Interviewer: The target is a DUF3293 domain-containing protein from Pseudomonadota.

Target sequence: MAISTAIADDLVDSYRRAIYQIDSGSESIALRIDQFSRSLSNLLSELKCTRAAIISAYNPYSQQLSHDENETAHQSLHTLLIHRSYPILECINLDPSGYWPVEKSFFVAGLDFDTAKFFGEQYAQNAILWIDEDAIPRLVLLR

Starting minibinder sequence: QEEPPVGVHGYAFIPNAEMARLIAEKRAYLAANPDLGEALRAFLELYIRVLQRKLDRREAAEQ

Here is the predicted structure of the unmutated complex.
Amino acid sequence: MAISTAIADDLVDSYRRAIYQIDSGSESIALRIDQFSRSLSNLLSELKCTRAAIISAYNPYSQQLSHDENETAHQSLHTLLIHRSYPILECINLDPSGYWPVEKSFFVAGLDFDTAKFFGEQYAQNAILWIDEDAIPRLVLLR
Amino acid sequence: QEEPPVGVHGYAFIPNAEMARLIAEKRAYLAANPDLGEALRAFLELYIRVLQRKLDRREAAEQ
């Protein structure tokens, strides 16, 4: 049985092709959906966490915002995460074709799945990436 | 060599009626949730302003 979503297939395909690049301070960790990452596994171990998500506040519901509006949204999410005491790292979402501008996001460690979905939904996002102990990032559609 | 349409690839079109519904939904959510915290409230207010500006521009262009 195929499950239909409100999100266009082209948009979902673009999420799946993107590279999600985490700035861990000492290195840049490049992630792809559905692909194991040793570097991600090591990062989770270093942080003593088994769960994480990549969450963006950029271009809510794929509506293009200005650069300043997107930076404001990014800072709002940053402030919310810090106030909730989550460990975070800066992340960027790259389109390898170069068609789409870079989007800022956060790698957020130590949160449960329902909380990750809630944050994505509150920031009007179509999707988040979910990461558990197997260190394979998975696309989670919120609509 | 195929070039993507401007403003379409990676972005979504929202019809005017749906945009108005989203604005109303977010306003109602803000009213129902006074304990959201400053950061999230500021984001939702920004998002409402952006959508309202887009809707106003579209309705003006249709006249």

Designer: None of these binders has been made or tested, so every structure and binding effect is a prediction.

Interviewer: What does R21A do, in the binder's second helix?

Designer: It is predicted to bind better and becomes the baseline. The starting design has no reliable placement on the target, whereas this variant settles with Ala21 just grazing the target's Ala2. So faint a contact suggests that the benefit comes from removing the long, charged arginine.

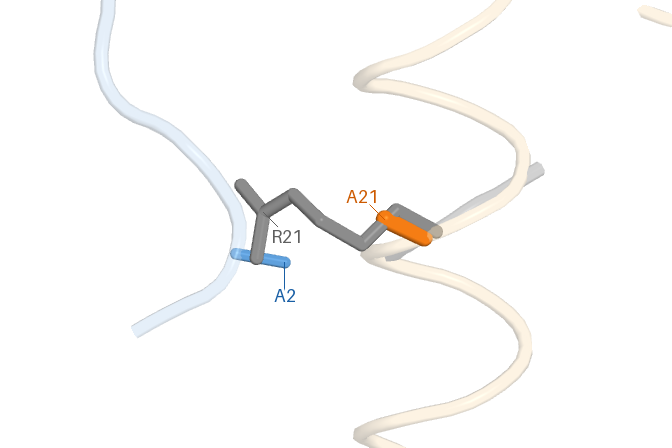
R21A beside the target's Ala2, with the old side chain gray, the new one orange and the target's residues blue. Only one of the repeated predictions is pictured each time, with dashes for its possible hydrogen bonds; the description keeps to bonds found in a majority of the models.

Interviewer: And L40K+F43Y, in the third helix?

Designer: That variant is predicted to bind far worse. In the baseline, Leu40 rests against the target's Gln122 and Tyr123, and Phe43 against its Pro60, Ala73 and Tyr123. With both edits, the binder's placement becomes uncertain. This largely nonpolar patch may resist a charge or a hydroxyl, though the two effects can't be separated here.

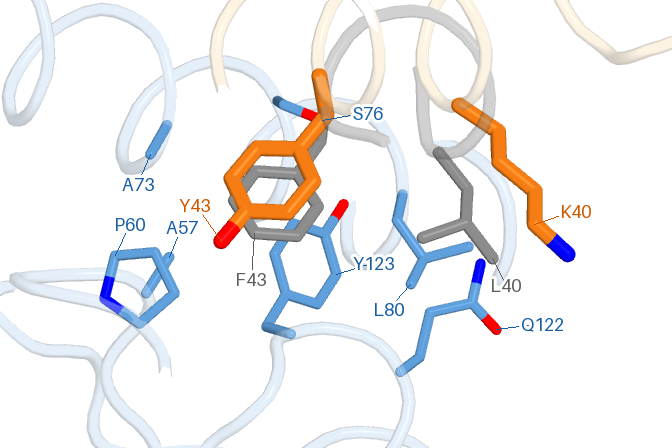
L40K+F43Y with target residues including Pro60, Ala73, Gln122 and Tyr123.

Interviewer: What about F13L, in the loop after the first helix?

Designer: It is predicted to bind worse. Phe13 only brushes the target's Gln63, yet with leucine no dependable complex emerges. That small contact doesn't explain the loss.

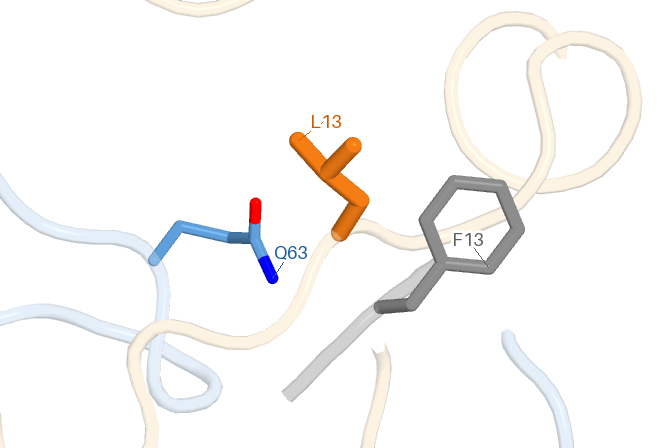
F13L near the target's Gln63.

Interviewer: And F13Y at the same position?

Designer: With tyrosine, the design is predicted to bind better, so F13Y joins R21A in the baseline. Tyr13 also just brushes the target's Gln63. Taken with the leucine result, this suggests that an aromatic ring suits the loop, but the contacts don't show why the hydroxyl helps.

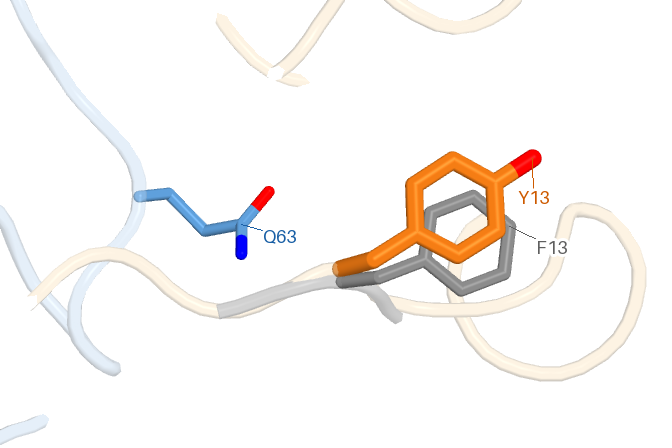
F13Y near the target's Gln63.

Interviewer: How does H9W+I14L fare, in the first helix and that loop?

Designer: The pair is predicted to bind far worse. His9 lies against the target's Tyr99 and Trp100, with a backbone hydrogen bond to the latter, while Ile14 meets the target's Ile3 and Gln63. The variant has no convincing docked position. Either tryptophan's bulk or leucine's different branching could be responsible.

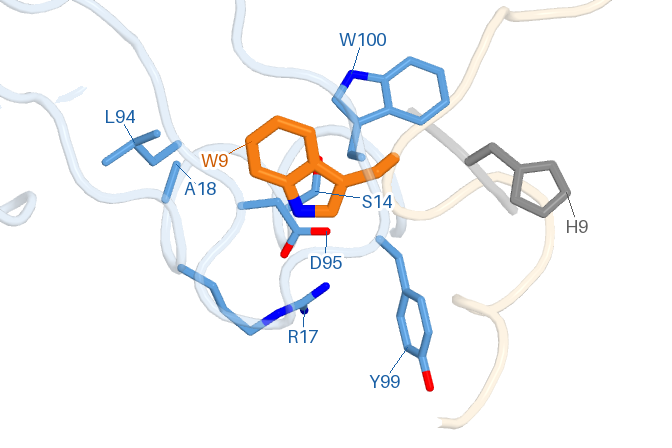
H9W with target residues including Ala18, Leu94, Tyr99 and Trp100.

Interviewer: What happens with Y29Q, in the second helix?

Designer: It is predicted to bind about as well, and the baseline keeps Tyr29. The tyrosine both presses against the target's Gln122 and hydrogen-bonds to it; glutamine retains only the bond, so the ring may be dispensable. Elsewhere, the target's Gln63 trades a hydrogen bond with the binder's Ala12 backbone for one with its Tyr47.

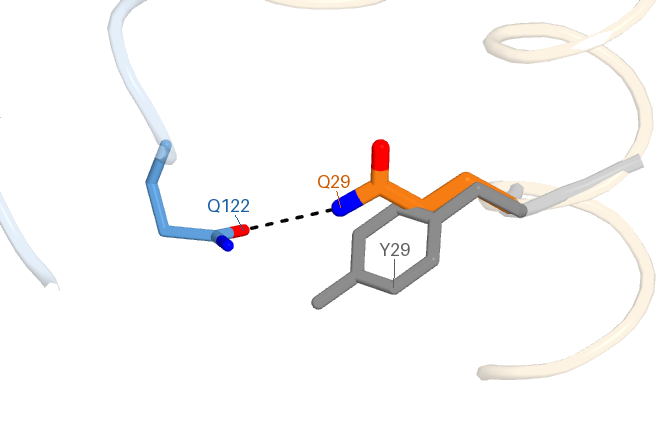
Y29Q beside the target's Gln122.

Interviewer: And I14R, back in the loop?

Designer: This one is predicted to bind worse. Arginine hydrogen-bonds to the backbone of the target's Tyr61 but gives up isoleucine's packing against Ile3 and Gln63. Among other changes, the binder's Leu22 also loses the target's Ile3. The new contacts apparently fail to make up for the nonpolar packing around that residue.

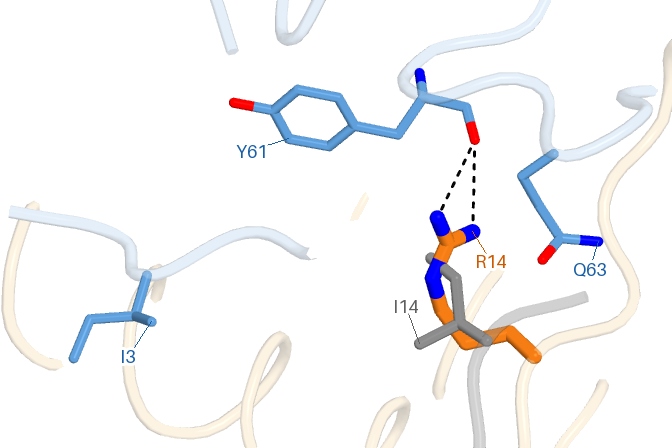
I14R with the target's Ile3, Tyr61 and Gln63.

Interviewer: What does L40D do in the third helix?

Designer: The variant is predicted to bind far worse. Leucine's fit against the target's Gln122 and Tyr123 gives way to a binder with no settled position. Aspartate is shorter and charged, so it probably loses the packing and is costly to shield from water.

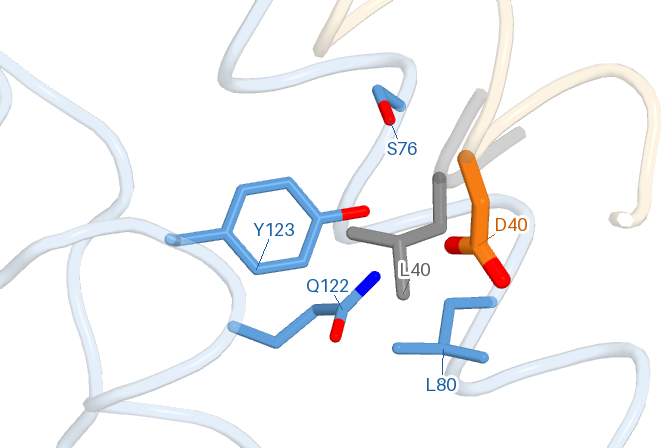
L40D with the target's Ser76, Leu80, Gln122 and Tyr123.

Interviewer: How about A12K, at the end of the first helix?

Designer: With lysine there, it is predicted to bind far worse. The residue keeps its backbone hydrogen bonds to the target's Ser62 and Gln63. Although some contacts form nearby, the binder's His9, Leu22 and Glu25 lose the target's Tyr99, Ile3 and Ala2, respectively. Accommodating a long, charged side chain may disturb the surrounding fit.

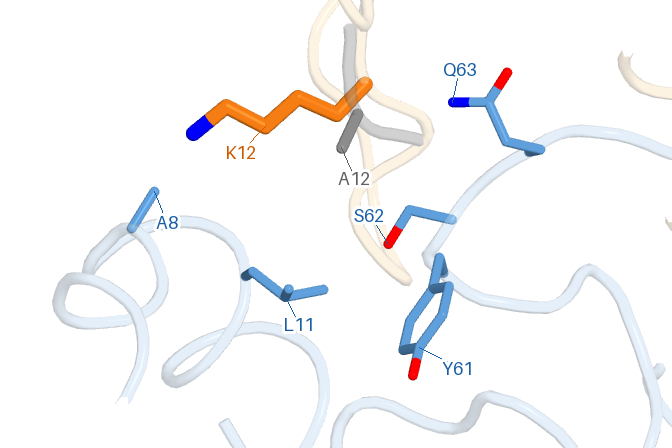
A12K with the target's Ala8, Leu11, Tyr61, Ser62 and Gln63.

Interviewer: And H9F+A12P, both in that helix?

Designer: That combination is predicted to bind far worse. The baseline's contacts with the target's Tyr99, Trp100, Ser62 and Gln63 give way to an uncertain placement. Proline lacks a backbone amide hydrogen and can distort a helix, while phenylalanine lacks histidine's polarity. Either could matter.

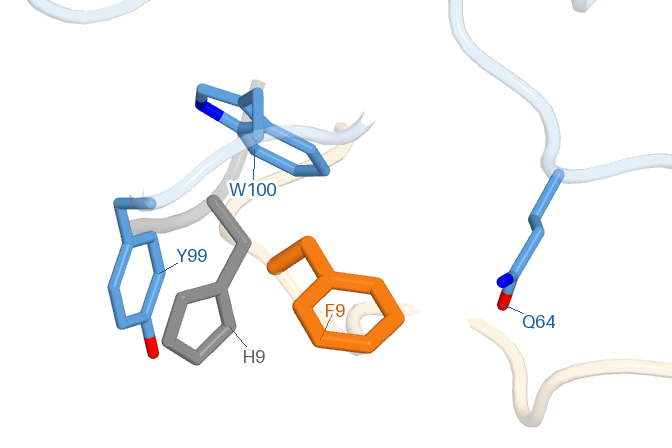
H9F, with the variant laid onto the baseline's pose, near the target's Gln64, Tyr99 and Trp100.

Interviewer: What comes of L44F, in the third helix?

Designer: It is predicted to bind far worse. Leucine hardly reaches the target's Gln122, and phenylalanine makes fuller contact. However, the binder's Tyr29 loses its hydrogen bond to that glutamine, and its His9 and Glu25 lose their contacts with the target's Tyr99 and Ala2. The larger ring seems to push other residues out of position.

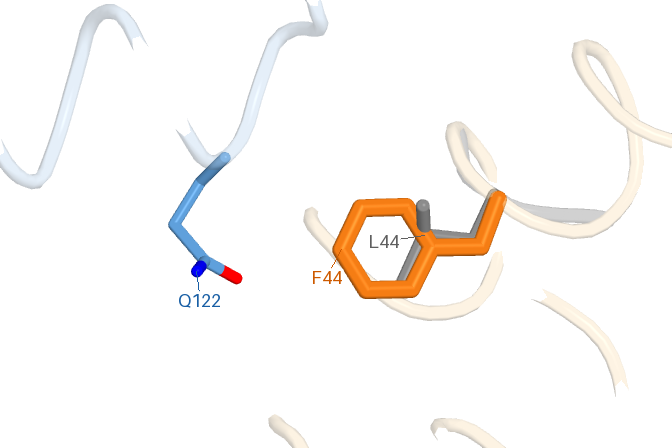
L44F beside the target's Gln122.

Interviewer: What about H9W alone?

Designer: That variant is predicted to bind far worse. Tryptophan keeps contact with the target's Trp100, leaves Tyr99, and reaches Ala18, Leu94 and Asp95, with hydrogen bonds to Ser14 and the Pro101 backbone. These added contacts don't explain the outcome, but H9W evidently needs no help from I14L to do harm.

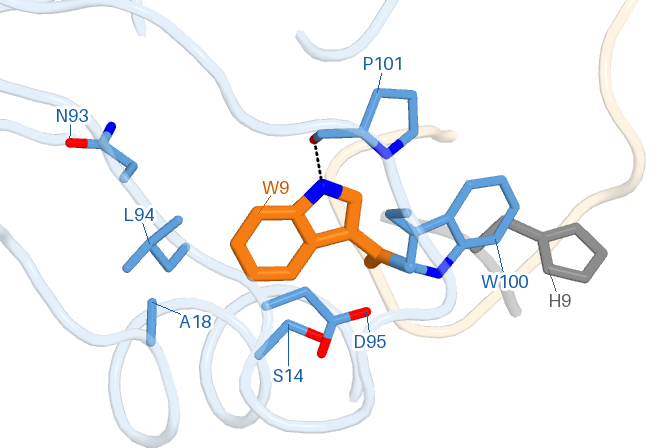
H9W with target residues including Ser14, Ala18, Leu94, Asp95, Trp100 and Pro101.

Interviewer: And A12G+L46M, in the first and third helices?

Designer: The pair is predicted to bind far better, and both edits enter the baseline. Gly12 loses alanine's backbone hydrogen bonds and only skims the target's Tyr61, Ser62 and Gln63. Met46 lies against the target's Glu69 and Thr72, as leucine does. Meanwhile, the binder's Tyr11 moves from the target's Asn59 and Gln64 to Asp10 and Leu11, and the binder's Glu18 gains a hydrogen bond to the target's Ser4 backbone. Glycine may let the first helix reseat, or flexible methionine may fit more comfortably; neither can be credited alone.

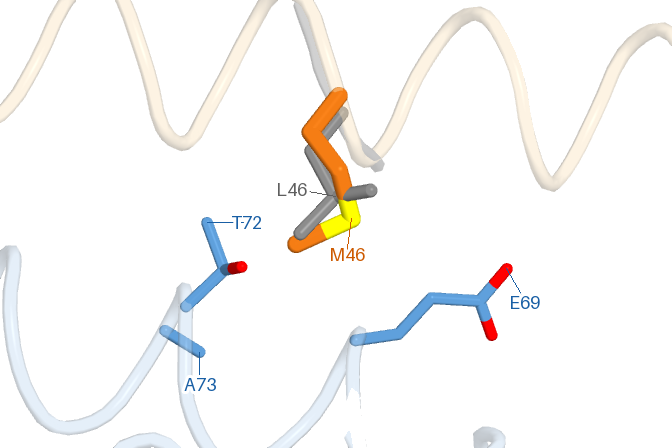
L46M with the target's Glu69, Thr72 and Ala73.

Interviewer: What does P4E do, near the binder's amino terminus?

Designer: Predicted binding is essentially unchanged, and Pro4 stays. Neither residue makes lasting contact with the target, which probably explains the tolerance.

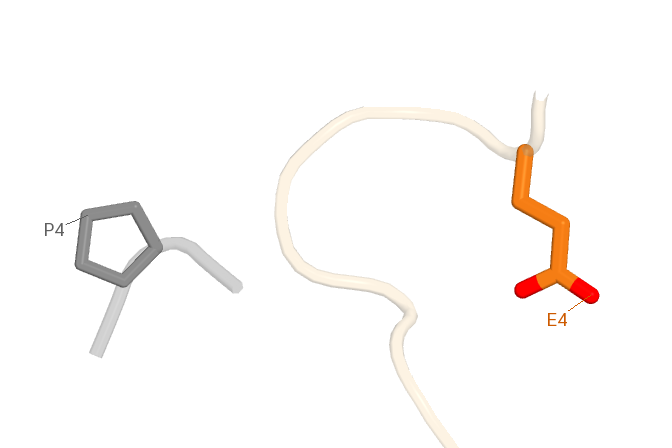
P4E, with the old binder laid onto the new pose and no target residue close enough to draw.

Interviewer: And E2L, in the same tail?

Designer: It is predicted to bind about the same, so it isn't kept. Glu2 has no stable partner, whereas leucine reaches the target's Tyr99 and the binder shifts. The cost of pinning down a loose tail may offset that contact.

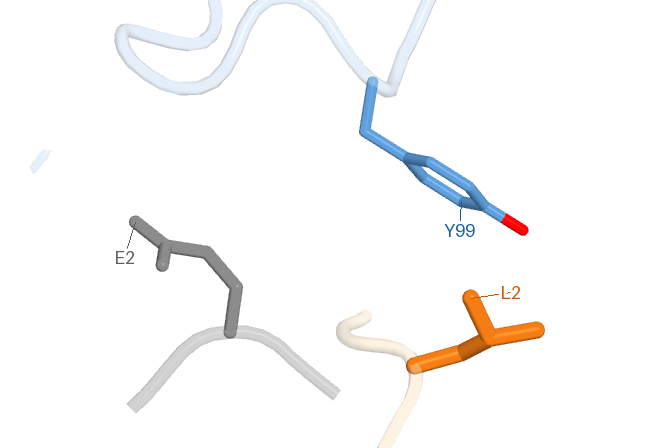
E2L near the target's Tyr99, with the old binder laid onto the new pose.

Interviewer: How does Y47R fare, in the third helix?

Designer: With arginine, the design is predicted to bind far worse. Tyr47 sits against the target's Pro60 and Tyr61 and hydrogen-bonds to Gln63, while the variant can't be placed reliably. Arginine can donate hydrogen bonds but probably can't replace the ring's fit against proline and tyrosine.

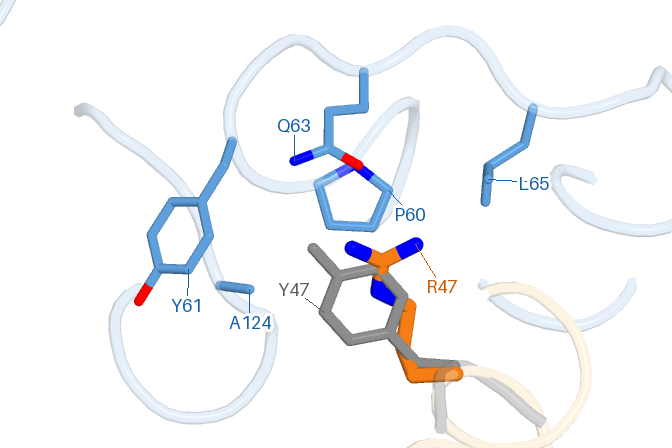
Y47R with target residues including Pro60, Tyr61 and Gln63.

Interviewer: What about E2D, in the tail?

Designer: This variant is predicted to bind much like the baseline, which keeps Glu2. The edit shortens the side chain and preserves its charge, and neither version holds on to the target.

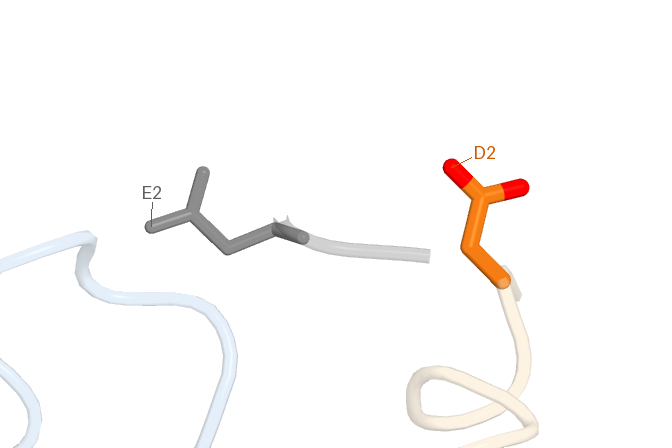
E2D, with the old binder laid onto the new pose and no target residue close enough to draw.

Interviewer: And L40K+Y47I, in the third helix?

Designer: It is predicted to bind far worse. Lys40 hydrogen-bonds to the target's Gln122 but loses leucine's packing there and on Tyr123. Ile47 keeps the target's Pro60 but loses Tyr61 and Gln63. The binder shifts, its Lys26 reaching the target's Tyr61 as its Glu18 lets go of Ser4. Weakening two packing sites plausibly unseats the helix, though each edit's share is unclear.

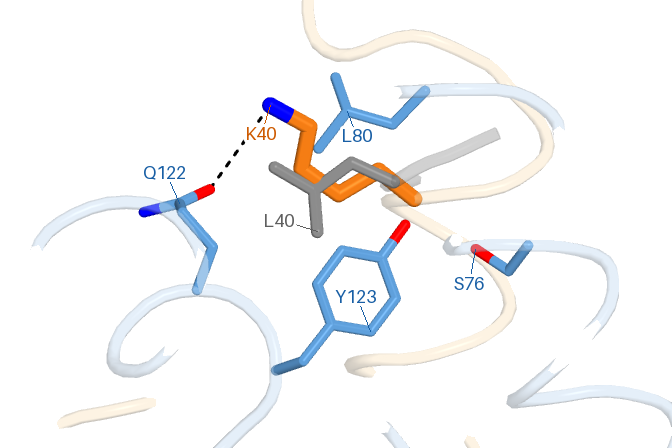
L40K, from L40K+Y47I, with the target's Ser76, Leu80, Gln122 and Tyr123.

Interviewer: What happens with P4R+L40K, in the tail and third helix?

Designer: This pair is predicted to bind far worse, with no trustworthy docked arrangement. Pro4 has no steady contact to lose, whereas Leu40 has the target's Gln122 and Tyr123. Every variant with a charge at position 40 suffers, so lysine is the likelier cause, although it never appears alone.

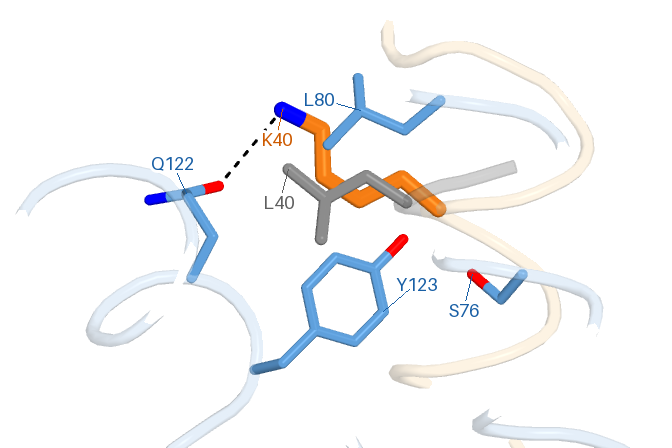
L40K, from P4R+L40K, with the target's Ser76, Leu80, Gln122 and Tyr123.

Interviewer: Which design comes out best overall?

Designer: The one carrying A12G+F13Y+R21A+L46M, which is predicted to bind far better than the start.

Its sequence is: QEEPPVGVHGYGYIPNAEMAALIAEKRAYLAANPDLGEALRAFLEMYIRVLQRKLDRREAAEQ

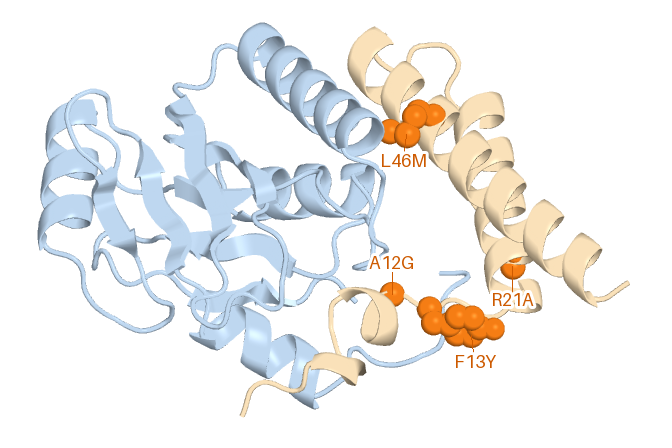
The final complex, with the target pale blue, the binder pale orange and side chains that differ from the start as orange spheres.

Interviewer: So what does this target want from a binder?

Designer: The predictions favor a nonpolar and aromatic face on the third helix: Leu40 against the target's Gln122 and Tyr123, Phe43 against its Pro60, Ala73 and Tyr123, and Tyr47 against its Pro60 and Tyr61, with a hydrogen bond to Gln63. The binder's Met46 and Val50 flank the target's Glu69, which forms a salt bridge with the binder's Arg53.

Along the target's amino-terminal stretch, the modelled interface uses packing from the binder's Tyr11, Ile14 and Leu22 and hydrogen bonds from its Glu18 and Glu25. Of these, only position 14 is probed by an edit. At binder position 29, either tyrosine or glutamine supplies the hydrogen bond to the target's Gln122.

The predictions also favor alanine at binder position 21, tyrosine at 13, and glycine at 12 together with methionine at 46. They argue against charge at 40, arginine at 14 or 47, lysine at 12, and bulkier rings at 9 or 44. Single edits in the binder's tail make little difference, and extra contacts alone are no guarantee of better predicted binding.